# Side-chain replacements in a minibinder against KdsD

The target is arabinose 5-phosphate isomerase KdsD, possibly a single domain of it.

Target sequence: MLVQQILKSKGNDGVITIKPGTRVSEAAQILAERRIGGLVVSSDGETAEGILSERDIVRSLAVRGANCMQETVDEMMTRNPVCCTRQDSSDAVLTRMTDGRFRHMPVVEDGKLVGIVTIGDVVKARLQELAMEKSALEGMIMGH

Starting binder sequence: MSERKEIKKELYKRLKKKLEEIYYIFSDFYNVENDDIEEDFERAFEQSKSKEQKEAVAKLDELHEREDDEDIKKLEEFREFFKEFKQ

In silico complex, binder last:
Amino acid sequence: MLVQQILKSKGNDGVITIKPGTRVSEAAQILAERRIGGLVVSSDGETAEGILSERDIVRSLAVRGANCMQETVDEMMTRNPVCCTRQDSSDAVLTRMTDGRFRHMPVVEDGKLVGIVTIGDVVKARLQELAMEKSALEGMIMGH
Amino acid sequence: MSERKEIKKELYKRLKKKLEEIYYIFSDFYNVENDDIEEDFERAFEQSKSKEQKEAVAKLDELHEREDDEDIKKLEEFREFFKEFKQ
């Protein structure tokens, strides 16, 4: 299954971005209200400058204490995030996420941000592929 | 008839192997991440001083619990899928 199919199955929602200079406390509120695990940091909504996740915020609080909530997202974000394209396979994306130990990957096409995929999205897609493969196999054998 | 059964057996073996590879990759990722994040949340709650900060951490904890429940559900779906190969 390709990333473009994963994006289509997620619906028509655009990528939620936040600008550099936004306070981490505001980012935390957005994550909670939108019920999403990560945000793309972008000056113009078209480039993936960084990723900021709920885990990044929690880890920073745990290590540096409460003052980190007053930092800006560009001070805390993972810079130069690993990106994929619509044409990347779910296998390749899953391997990158697990090897790199991250849950979010911006989808970039011709230098422009067009989406985001999560490890949950990719695992769901892999499960769906296996279920369809099993059904096709059973149909082929039963159908002669 | 025996040839059809051998083809089916081999195709199911390949499918099961694919399932096992994805399951173990995802399960390993989940266990490593879960060990780290739970300790981080505990420390984050202890480090929070204001009511506002505690409320923010609590909301992030709710989000994490939801994501964790979804991961557990997917791991359970893999386990249920494994049962279909015991026939």
């Amino acid at each position: 299954m390709l990333v473009q199919q994963i994006l289509k199955s997620k619906g028509n929602d655009g990528v939620i971005t936040i600008k550099p200079g936004t306070r981490v406390s505001e980012a935390a509120q957005i994550l909670a209200e939108r019920r999403i695990g990560g945000l793309v940091v972008s000056s113009d909504g078209e480039t993936a400058e960084g990723i900021l996740s709920e885990r990044d915020i929690v880890r920073s609080l745990a290590v540096r204490g409460a003052n980190c909530m007053q930092e800006t997202v560009d001070e805390m974000m993972t810079r130069n995030p690993v990106c994929c394209t619509r044409q990347d396979s779910s296998d390749a994306v899953l391997t990158r996420m697990t090897d790199g130990r991250f849950r979010h990957m911006p989808v970039v096409e011709d230098g422009k941000l067009v989406g985001i995929v999560t490890i949950g999205d990719v695992v769901k897609a892999r499960l769906q592929e296996l279920a369809m493969e099993k059904s096709a196999l059973e149909g082929m054998i039963m159908g002669h | 008839m025996s040839e059809r059964k051998e083809i089916k057996k081999e195709l199911y073996k390949r499918l099961k192997k694919k399932l096992e590879e994805i399951y173990y990759i995802f399960s390993d990722f989940y266990n490593v991440e879960n060990d780290d994040i739970e300790e981080d949340f505990e420390r984050a709650f202890e480090q929070s001083k204001s009511k506002e900060q505690k409320e923010a951490v609590a909301k992030l904890d709710e989000l994490h619990e939801r994501e964790d429940d979804e991961d557990i559900k997917k791991l359970e779906e893999f386990r249920e899928f494994f049962k279909e190969f015991k026939q």

All structures and effects described here come from computational predictions assessed at the binding interface, and none has been measured.

1. With K9R, L63N and F78I in the binder, computed binding goes up. L63, on the second helix, lies against target L31, R35, I36 and E54. Asparagine hydrogen-bonds to the backbone of L31 and I36 and to E54, so it plausibly satisfies polar groups that leucine could only cover. I78 keeps the phenylalanine's contact with target L127 but gives up V123, and position 9 has no lasting target contact either way. N63 is the likeliest contributor, though it is not tested alone. This variant becomes the parent sequence.

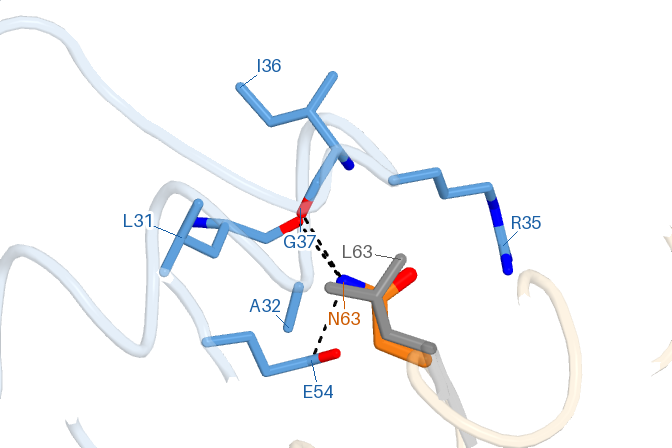
L63N beside target L31, R35, I36 and E54, with the old side chain gray, the new one orange and target residues blue. Here and below, any dashes link polar atoms that lie close in one sampled model; the text goes by what most predictions agree on, which may be fewer bonds.

2. I22W, Q47F and E84Y decrease predicted affinity sharply, and the variant cannot be placed reliably on the target. In the parent sequence, I22 on the first helix rests against target R126 and L130, Q47 hydrogen-bonds to the backbone of target A62, and E84 pairs with target K134. The aromatic rings may be too bulky, and they remove an amide and a charge, but there are no dependable new contacts to show which matters.

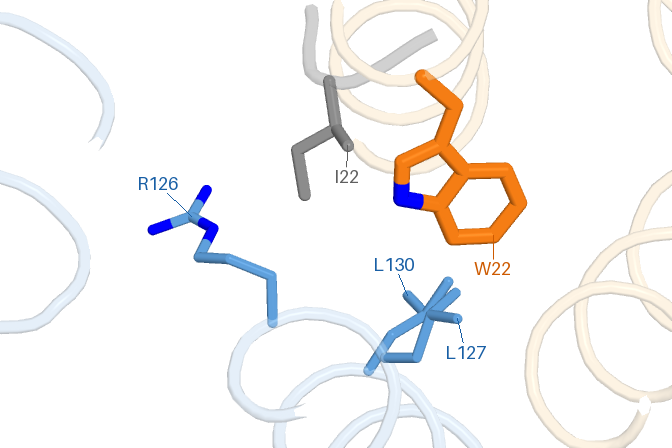
I22W with target R126, L127 and L130.

3. Computed binding holds about level with K8S, E33M and K74R. Serine keeps only target I141 from the lysine's contacts with L137, M140 and I141. M33 gives up salt bridges to target R55 and R103, but lies along R55 and R101 and hydrogen-bonds to R55 through its backbone. R74 trades target G120 for K124 and L127 while staying on V123. Gains and losses may cancel, and the parent sequence stays.

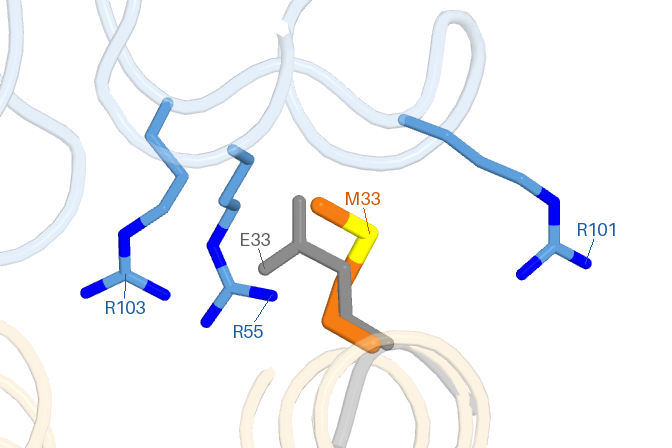
E33M among target R55, R101 and R103.

4. Replacing I25, A44 and Q53 with valine, methionine and phenylalanine (I25V, A44M, Q53F) sends computed binding far down, leaving no trustworthy model of the complex. The original residues touch target T98, L61 and A66, respectively. Methionine could crowd the spot that alanine fills beside L61, although the other replacements could equally be responsible.

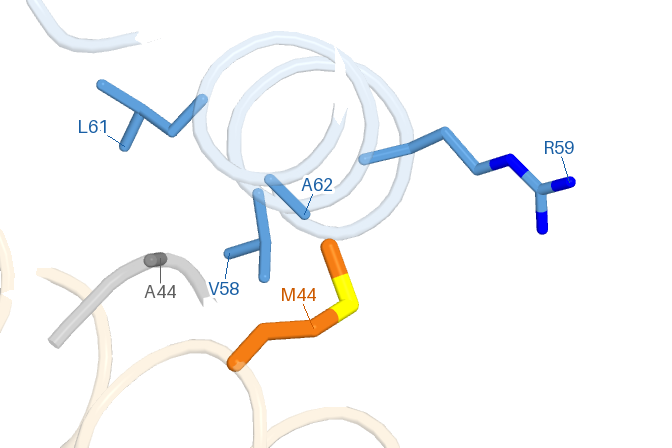
A44M near target V58, R59, L61 and A62, with the variant laid onto the earlier design's pose.

5. For K5I, R66V and E84K, predicted affinity decreases greatly, and the binder's position is again uncertain. K5 has no stable target contact to lose. R66 lies along target R35 and hydrogen-bonds to its backbone, which a valine side chain cannot do. E84K puts a positive charge where a salt bridge to target K134 had been, so repulsion is another possible cause.

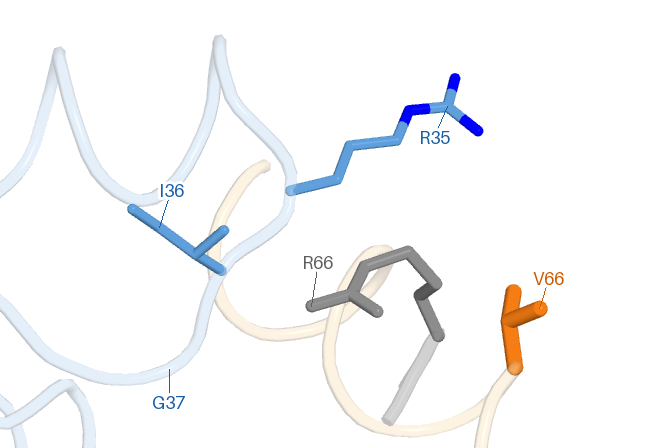
R66V next to target R35, I36 and G37.

6. Y12A, K18E and R43K bring computed binding down. Y12 covers target K134 and L137, whereas alanine only grazes L137. E18 still touches target L130, but the salt bridge to E133 becomes a meeting of like charges. K43 contacts target A62 just as arginine does. The lost nonpolar surface and the repulsion are the more plausible costs.

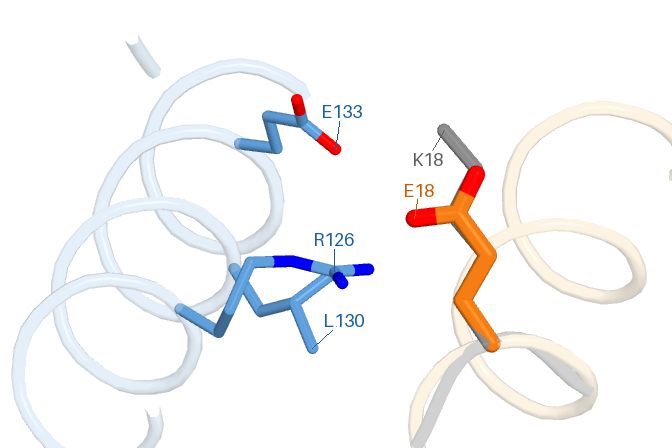
K18E with target R126, L130 and E133.

7. Predicted affinity decreases with I22F, R43K and E84Q. F22 adds target L94, V123 and L127 to the isoleucine's R126 and L130. However, binder Y12, L19 and F29 lose target K134, L130 and F102, respectively, suggesting that the larger ring disturbs the seating of the first helix. Q84 holds target K134 by a hydrogen bond instead of a salt bridge, and K43 remains on A62. More contacts at one position need not make a better interface.

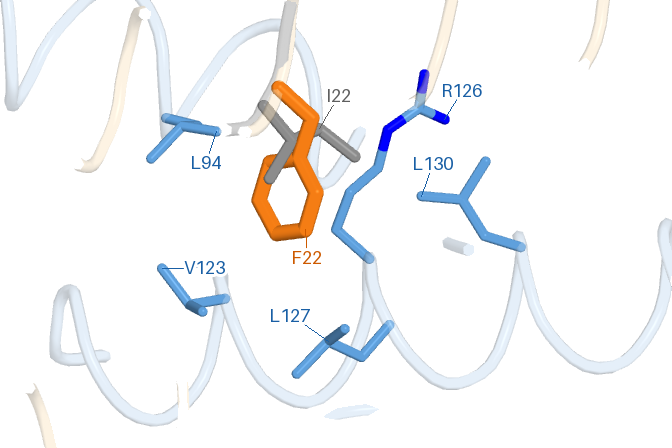
I22F amid target L94, V123, R126, L127 and L130.

8. The combination L15N, I22T and E33L takes computed binding down steeply. L15 lies against target E133 and K134, while asparagine offers only a hydrogen bond to E133. T22 hydrogen-bonds to target R126 but leaves L130. L33 loses the salt bridges to target R55 and R103 and merely brushes R101. Since variant 3 tolerates losing those bridges, the weakened nonpolar face at 15 and 22 is a reasonable suspect, as is leucine's poor contact compared with methionine.

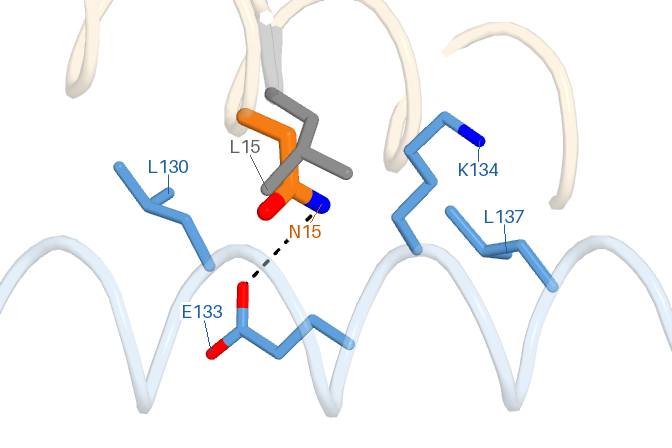
L15N facing target L130, E133, K134 and L137.

9. A large decrease in predicted affinity follows D40G, Q47E and R66L. Glycine removes the salt bridge to target R59 and tends to destabilize a helix. Glutamate cannot donate the hydrogen bond that Q47 makes to the backbone of target A62, and it only skims G65 and A66. L66 loses target R35 altogether. Several polar anchors disappear at once, so their separate costs are unknown.

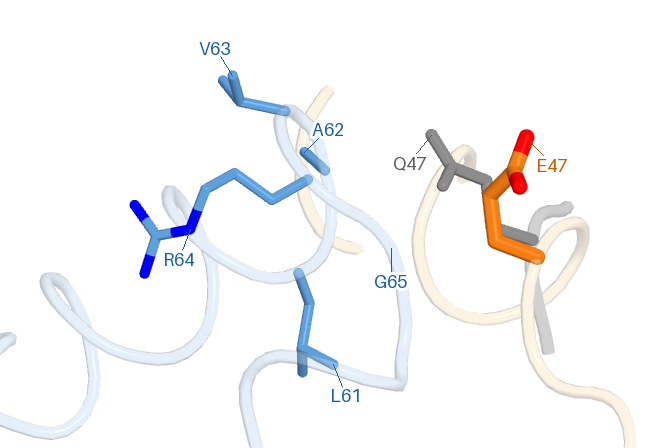
Q47E beside target L61, A62, R64 and G65.

10. With I37V, V57A and D71T, computed binding goes down heavily and no credible bound arrangement emerges. In the parent sequence, I37 sits against target R55 and V58, V57 is at the fringe of target L61, and D71 pairs with target R103. Shorter nonpolar side chains may leave gaps and threonine cannot form that salt bridge, but the cause remains open.

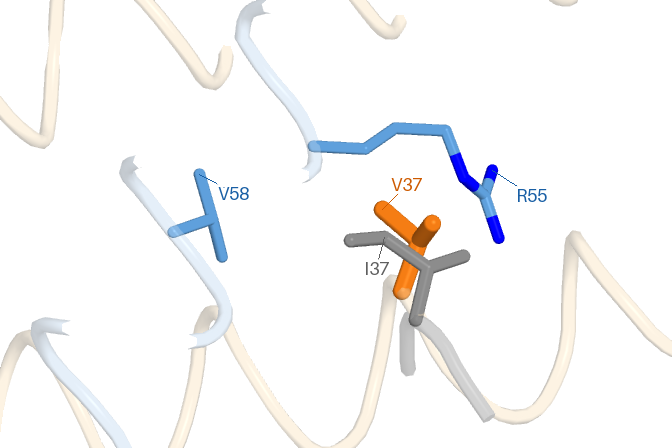
I37V with target R55 and V58.

11. F29I, D40E and F81H decrease predicted affinity by a wide margin. F29 spreads across target T98, R101, F102, R103 and I119, of which isoleucine reaches only I119. F81 covers target L130, A131 and K134, while the more polar histidine finds no steady partner. E40 keeps its charge yet loses the salt bridge to target R59, hinting that side-chain length matters there. The loss of aromatic coverage on both helices probably weighs heavily.

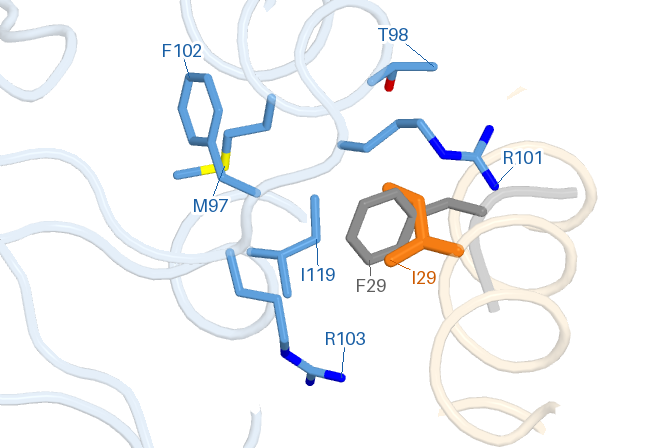
F29I against target T98, R101, F102, R103 and I119.

12. Computed binding goes down for K8A, D40N and L60V. A8 still touches target M140 and I141, but loses L137 and the hydrogen bond to the M140 backbone. N40 keeps target A62 without the R59 salt bridge. The shorter V60 exchanges target A28, E54 and V58 for I57 and L61. Because serine at 8 is tolerated in variant 3, positions 40 and 60 seem the likelier causes.

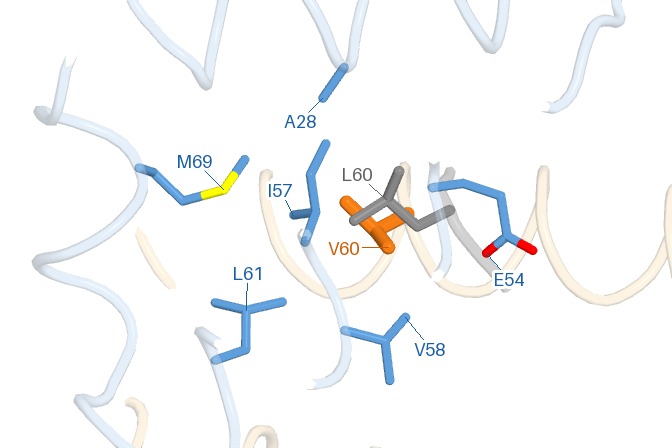
L60V near target A28, E54, I57, V58 and L61.

13. With K8L, Y12L and I25R, predicted affinity increases. L8 gives up the lysine's hydrogen bond but presents a nonpolar side chain to target M140 and I141. L12 keeps the tyrosine's K134 and L137 and adds E138 and I141. Where I25 only touches target T98, arginine also reaches T95, hydrogen-bonds to T98 and forms a salt bridge with D99. Binder I22 gains target L94, while K18 loses its bridge to E133. Leucines on a hydrophobic patch and arginine beside an acid both make chemical sense, and either could explain the gain. This variant is the new parent sequence.

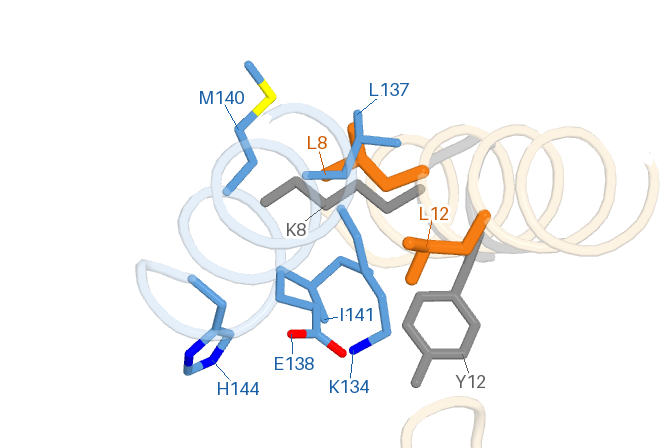
Y12L and K8L along target K134, L137, E138, M140 and I141.

14. F26I, H64Y and F81V drive computed binding a long way down. I26 keeps target V123 but swaps I119 for L94. V81 retains target K134 and uncovers L130 and A131. Y64 lies more fully against target R55 than histidine does, while binder K18 and I22 both come off target L130. As in variant 11, smaller side chains appear unable to fill the space the phenylalanines occupy.

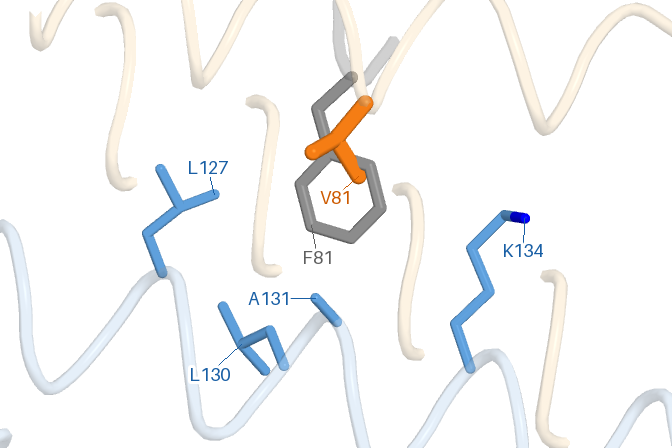
F81V with target L127, L130, A131 and K134.

15. Predicted affinity decreases strongly with K5E, D40N and E77V. Position 5 shifts from target H144 to I141, and position 77 is only marginally in touch with target L127 before and after. N40 stays against target R59 and A62 but cannot form the salt bridge, and binder L60 loses target E54. Every replacement of D40 has broken that bridge and accompanied a decrease, though these modest contact changes do not fully explain so large a drop.

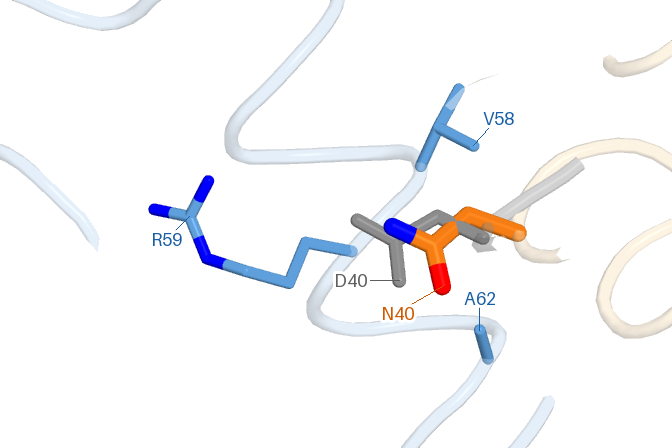
D40N beside target V58, R59 and A62.

16. K5Q, L8F and R25K leave computed binding essentially unchanged. Q5 lets go of target H144, and F8 keeps I141 while trading M140 for L137 and E138. K25 stays on target T98 and hydrogen-bonds to T95 but lacks the arginine's bridge to D99. Meanwhile binder K18 regains its bridge to target E133. The D99 pairing therefore looks dispensable, or is compensated here. The parent sequence is kept.

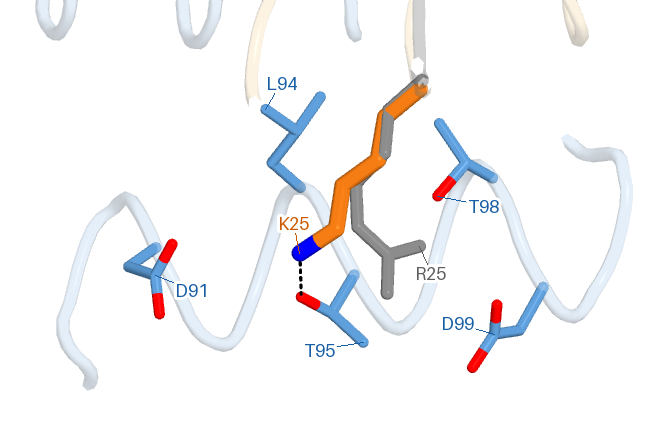
R25K near target T95, T98 and D99.

17. Predicted affinity stays much the same with R4I, D28K and F29Y. I4 loses a faint contact with target M140. K28 gives up the salt bridge to target R101, which pairs instead with binder E33 and D36, while E33 releases target R103. Y29 keeps the phenylalanine's contacts except for target F102 and adds a hydrogen bond to R103. Retaining the ring and rearranging the charges seems to preserve the fit, and the parent sequence stands.

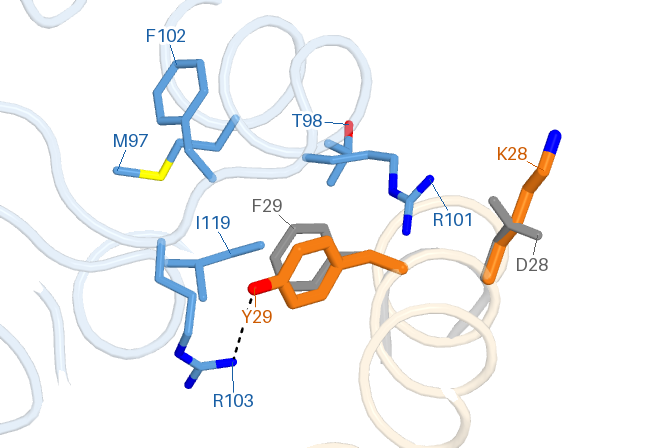
F29Y and D28K with target T98, R101, F102, R103 and I119.

The best design is variant 13, carrying K8L, K9R, Y12L, I25R, L63N and F78I. Its interface is confidently modelled, and its predicted affinity is far higher than that of the starting binder.

Final binder sequence: MSERKEILRELLKRLKKKLEEIYYRFSDFYNVENDDIEEDFERAFEQSKSKEQKEAVAKLDENHEREDDEDIKKLEEIREFFKEFKQ

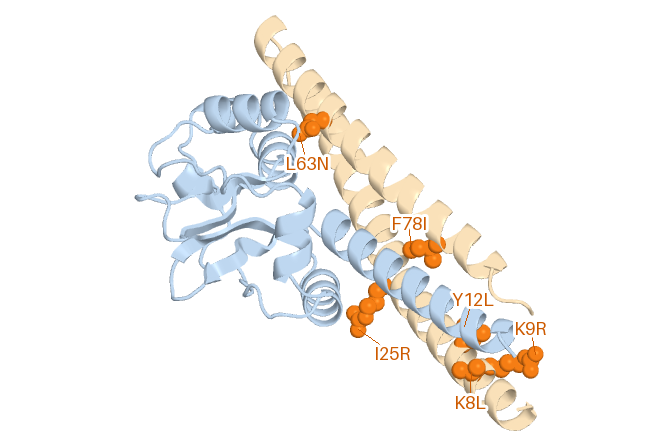
The final complex, with the target pale blue, the binder pale orange and side chains that differ from the start as orange spheres.

Since replacements always come in groups, the preferences at single positions are inferences. The predictions favor a nonpolar face along the target's L130 to I141 stretch, supplied by binder L8, L12, L15 and I22, with some latitude at position 8. They favor aromatic rings at 26, 29 and 81, covering target I119, V123, T98 to R103, and L130 to K134, with tyrosine tolerated at 29. Around target V58 and L61, they favor keeping I37, A44 and L60.

Polar side chains are favored where they meet a specific partner. Binder N63, Q47 and R66 hydrogen-bond to the target backbone, while D40, D71 and E84 pair with target R59, R103 and K134. A long basic residue suits position 25 beside target T95 and T98. The salt bridges from positions 18, 25, 28 and 33 can each be lost or rerouted without a net predicted cost.

The predictions argue against shrinking the phenylalanines, putting bulky rings at 22, making 15 and 22 polar, or cutting 12 back to alanine. They also discourage replacing D40, even with glutamate, removing the hydrogen-bond donors at 47 and 66, and placing like charges opposite target E133 or K134.